# Fitting a minibinder to a DUF3782 protein

The surface covered by this binder combined a helical face, where hydrophobic side chains lay among charged ones, with a neighboring loop and the edge of a strand. It belonged to a DUF3782 domain-containing protein from Methanospirillum hungatei, and the binder was a helical miniprotein of 89 residues. All structures and outcomes here were computed, with designs judged at their predicted interfaces, and none were measured.

Target sequence: MDSEKSFRNGLAEILAGTGYSVQNFVTSDTKGVVFGRPAEIDIDVIIKGDRTIVVEIKSSVSKSDVFIFLKKVDFYRQISGKQVDNILMITPYIDDAARDIACQYNIIVCDTLSDIKPSIQKA

Starting binder: MEEIFEFLEKIIKDERDLEQAIEYVEAFYAYVDFVKERREKGDDPDYYKYISEEDFEEMLEDFINDFNDLLGPYGVSEEEVREIMDSIL

The binder's second helix supplied most of the initial contacts, reaching the target's loop at Val34 to Arg37 and its helix around Phe67 and Lys71. Each trial edited the current lead, which at first was the starting design.

## The second helix and its surroundings

The first trial, F5Y+Y29N, was predicted to impair binding. The binder's Phe5, in the first helix, had rested against target Arg37, while its Tyr29, in the second, had covered target Val34, Phe35 and Gly36. The variant could not be placed reliably. Trading a broad ring for a small amide may have uncovered the loop, though the two edits were not separated.

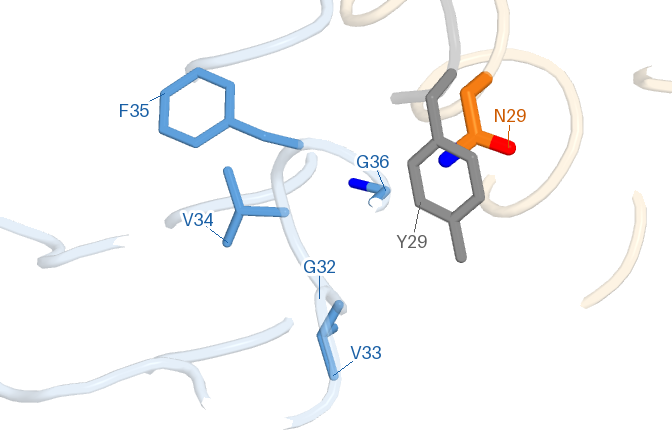
Y29N beside target Gly32 to Gly36, with the old side chain in gray, the new one in orange and target residues in blue. Throughout, dashed lines are the polar contacts of just the one model drawn; the text counts only contacts that most of the models share.

S52V left predicted binding essentially unchanged. Neither serine nor valine at this binder loop position made a lasting contact with the target.

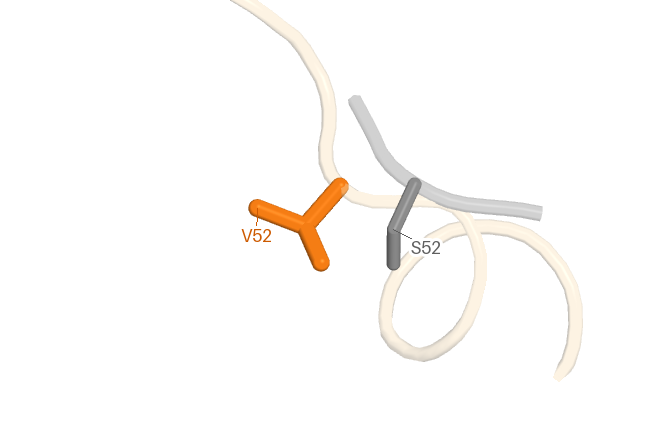
S52V, with no target residue close enough to draw.

With E37W, predicted binding weakened. Glu37, on the binder's second helix, had formed a salt bridge with target Lys71, despite lying near the like charge of target Asp74. Tryptophan gave no dependable pose, perhaps because it removed that bridge and put a bulky ring among charged residues.

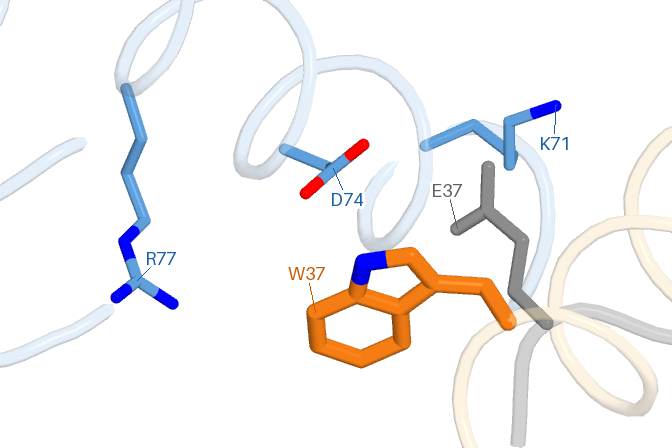
E37W near target Lys71, Asp74 and Arg77.

Y31F made little difference to predicted binding. Both rings packed against target Phe67 from the second helix, suggesting that this contact did not need the hydroxyl.

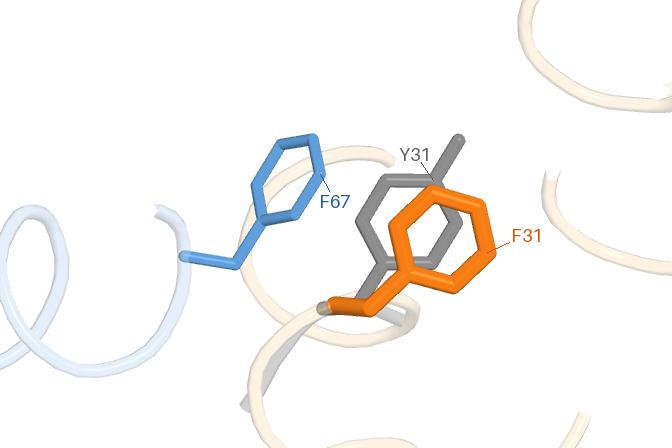
Y31F next to target Phe67.

Y48H was also predicted to be about neutral. Tyr48, in a binder loop, had only grazed target Asn106, and histidine found no steady partner.

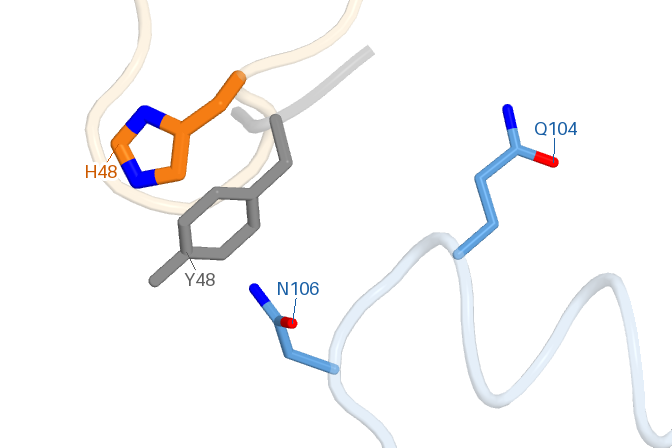
Y48H near target Gln104 and Asn106.

A27L+Y47F was predicted to impair binding. The binder's Ala27 had fitted against Ser64 and Ile68 on the target helix, whereas its loop residue Tyr47 had no stable contact. No reliable complex emerged. Leucine may have been too large for the gap between the helices, but it was not tested alone.

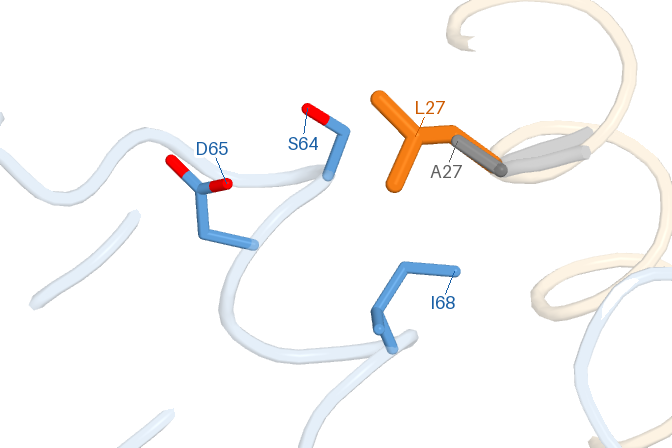
A27L facing target Ser64, Asp65 and Ile68.

Y29L lowered predicted binding too. Replacing the binder tyrosine that covered target Val34, Phe35 and Gly36 was enough to leave the pose uncertain. With both asparagine and leucine faring poorly, the loop seemed to want a broad, flat ring, and possibly its hydroxyl, beyond simple hydrophobicity.

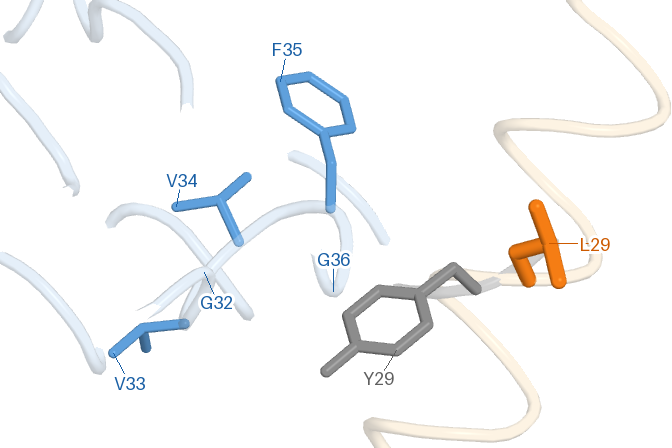
Y29L beside the target loop from Gly32 to Gly36.

I22V+D33Q+Y48F had no clear effect on predicted binding. Binder position 22, in the second helix, still just brushed target Arg37. Further along, Gln33 kept the packing against target Lys71 but lost aspartate's salt bridge. In the binder loop, Phe48 exchanged a glancing contact with target Asn106 for packing on Arg77 and Ile87. Gains and losses may have canceled, and the starting design remained the current lead.

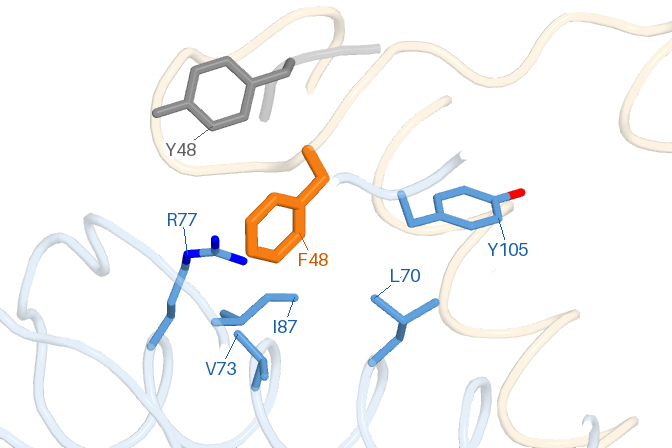
Y48F near target Leu70, Val73, Arg77, Ile87 and Tyr105, with the old binder laid onto the new pose.

## Along the target helix, from Lys63 to Lys71

A27G was predicted to improve binding and became the current lead. Where the binder's alanine had packed on target Ser64 and Ile68, glycine only skimmed those residues and Phe67. Elsewhere, binder Ala30 gained packing on target Phe67, and binder Phe63 on target Lys63. Glycine usually costs a helix some stability, but removing the methyl group may have let the partners settle closer, which would also fit the result with leucine.

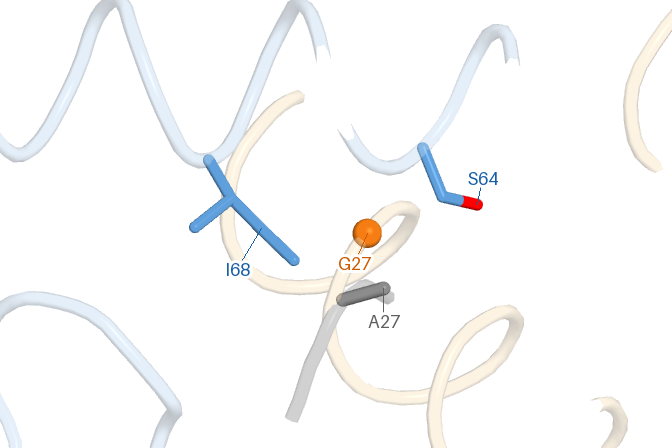
A27G opposite target Ser64 and Ile68.

D33T+D62S brought a large predicted improvement in binding, and both edits joined the current lead. Binder Thr33 replaced aspartate's salt bridge and packing at target Lys71 with a hydrogen bond. On the third helix, binder Ser62 hydrogen-bonded to target Lys63, where aspartate had made a hydrogen bond involving the backbone. Binder Glu23 also engaged, packing on target Ser64 and hydrogen-bonding to it and to target Ser62. The small hydroxyl side chains may have allowed a better fit, although neither could be credited alone.

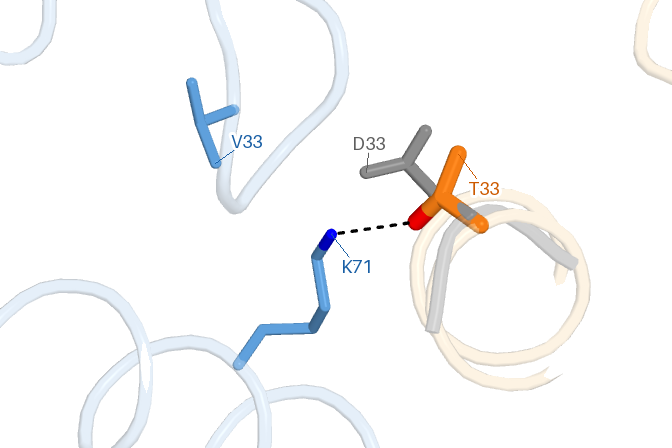
D33T near target Val33 and Lys71.

## The binder's far end

Predicted binding held steady with I88V, which was not kept. This position in the binder's fourth helix had no persistent target contact with either side chain.

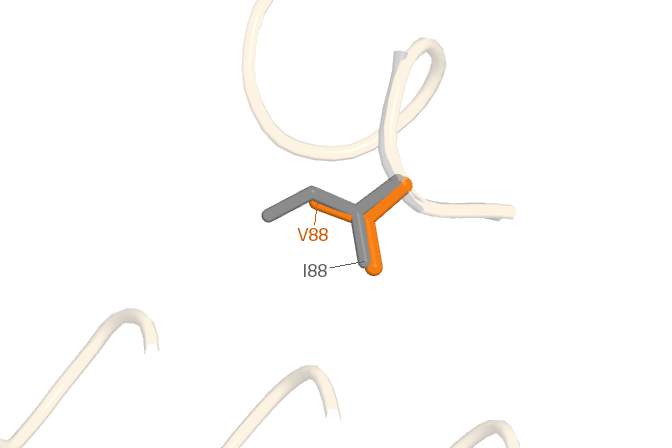
I88V, with no target residue within drawing range.

## Around the target's Arg37, Asp74 and Arg77

E26R+F34E+I51V was predicted to impair binding severely. On the binder's second helix, Arg26 still packed on target Phe35 and reached Ile68, but lost glutamate's salt bridge to target Arg37. Binder Glu34 gave up phenylalanine's packing on target Leu70 and Tyr105 and put a negative charge near Asp74. Binder loop position 51 stayed in marginal contact with target Tyr105.

Binder Glu2 picked up a bridge to target Arg37, but binder Met1 lost its contact with target Gly36, and binder Tyr29 lost its packing on Val34 and its hydrogen bond to the Gly32 backbone. Either charge change could plausibly have contributed.

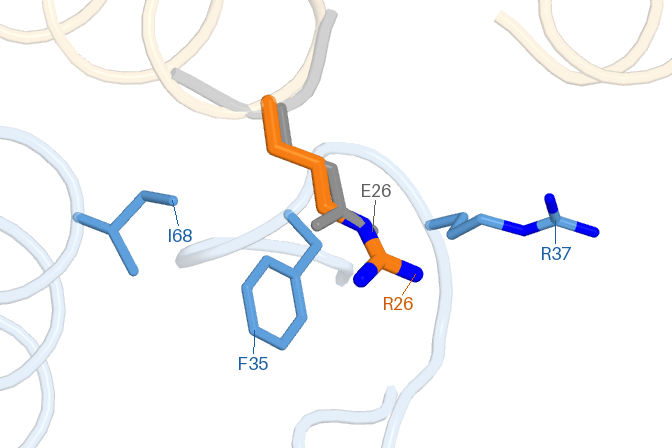
E26R among target Phe35, Arg37 and Ile68.

Y24I+F34R likewise caused a steep fall in predicted binding. On the second helix, binder Tyr24 had lightly touched target Ser64, and binder Phe34 had packed on Leu70 and Tyr105. Without a trustworthy pose for the variant, the contacts could not show which edit was responsible.

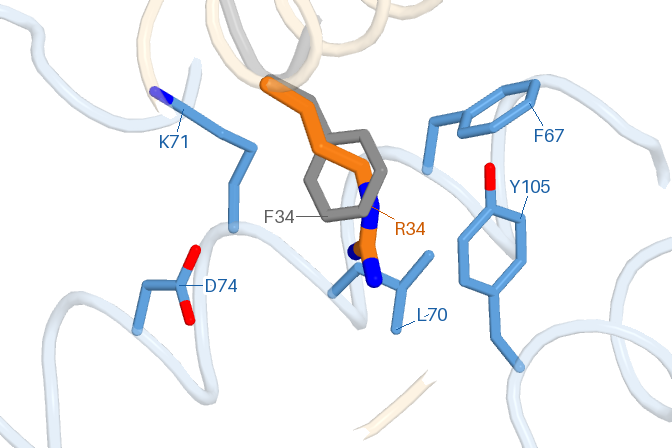
F34R near target Phe67, Leu70, Lys71, Asp74 and Tyr105, with the variant laid onto the earlier design's pose.

Y31F+R38H left predicted binding about level, and the current lead stood. Binder Phe31 preserved the packing on target Phe67, which binder Phe34 now joined. Also on the second helix, His38 traded arginine's salt bridge with target Asp74 for a hydrogen bond, while removing a positive charge near target Arg77. Binder Glu23 lost its backbone hydrogen bond with target Ser64. These shifts apparently balanced.

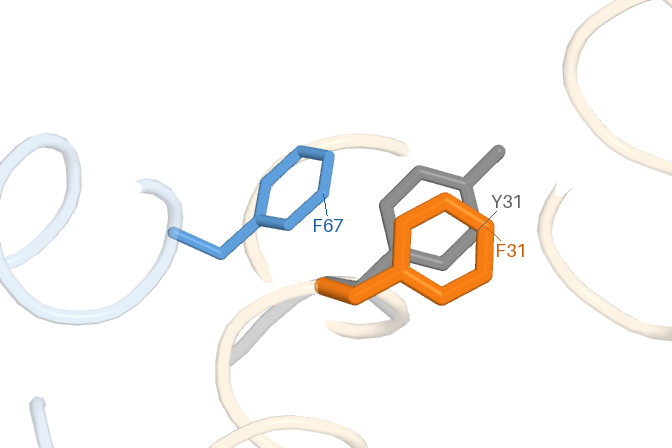
Y31F against target Phe67.

F34R+Y47F+I51V was predicted to improve binding, and all three edits entered the current lead. Binder Arg34 kept the packing on target Leu70, exchanged Tyr105 for Lys71 and formed a salt bridge with Asp74. Arginine's long hydrocarbon stem and charged tip suited that mixed patch.

Binder Tyr47 had by now been hydrogen-bonding to target Asp74 and Arg77; phenylalanine instead packed on Arg77, Val84, Asn86 and Ile87. Binder Tyr48 took up a hydrogen bond to Asp74, while Val51 still hardly touched target Tyr105. Binder Ala30 and Lys49 added packing on target Lys71 and Tyr105, respectively. F34R and Y47F had each appeared in a weaker variant, so the gain seemed to depend on the combination or its background.

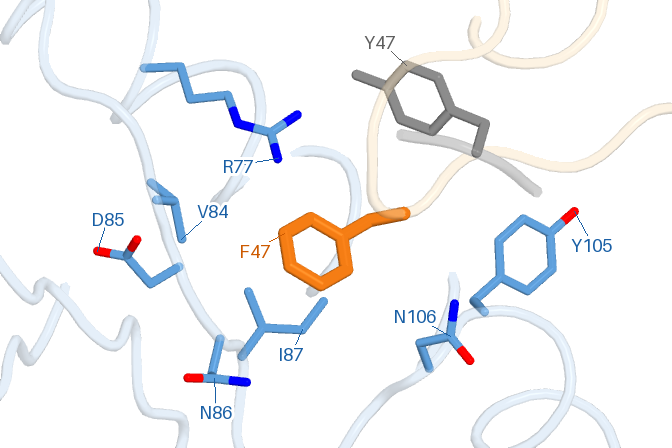
Y47F beside target Arg77, Val84 to Ile87, Tyr105 and Asn106.

## The contact with Phe67

Y31F, applied alone to this current lead, was predicted to impair binding sharply. The binder's ring still packed on target Phe67, but binder Glu23 lost its hydrogen bonds and packing at target Ser62 and Ser64. Binder Arg34 gained contact with target Tyr105, and binder Arg38 came near the like charge of Arg77. The local contact did not explain why the hydroxyl now mattered, but an edit tolerated twice had become costly in a new background.

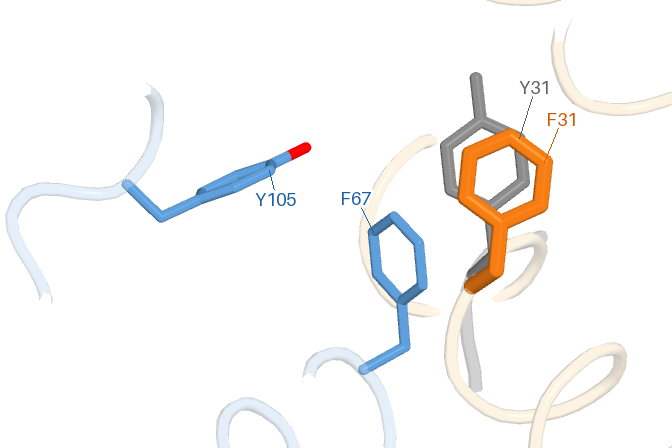
Y31F near target Phe67 and Tyr105.

## The assembled interface

The best design carried A27G+D33T+F34R+Y47F+I51V+D62S. It was predicted to bind far better than the start, with a confidently modelled interface.

Final binder: MEEIFEFLEKIIKDERDLEQAIEYVEGFYAYVTRVKERREKGDDPDFYKYVSEEDFEEMLESFINDFNDLLGPYGVSEEEVREIMDSIL

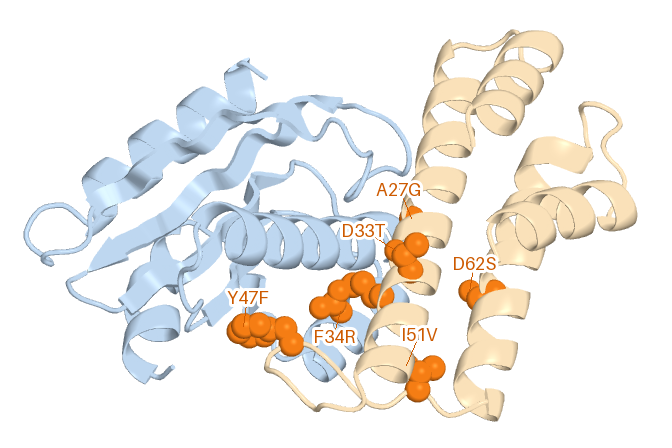
The final complex, with the target in pale blue, the binder in pale orange and side chains that differ from the start as orange spheres.

The predictions favored a binder with tyrosine at 29 over the target loop, glycine at 27 facing the target helix, and tyrosine at 31 against target Phe67. They favored small hydroxyl side chains at binder positions 33 and 62, as a pair, for target Lys71 and Lys63. Arginine at binder 34 for target Asp74 and phenylalanine at 47 toward target Ile87 were favored together, alongside valine at 51. Binder Glu23 and Glu26 supplied polar anchors at target Ser62, Ser64 and Arg37.

The predictions argued against losing the ring at binder position 29, dropping the hydroxyl at 31 in the final design, or placing tryptophan at 37. Less directly, since these edits came with others, they discouraged bulk at 27, a positive charge at 26 and a negative charge at 34.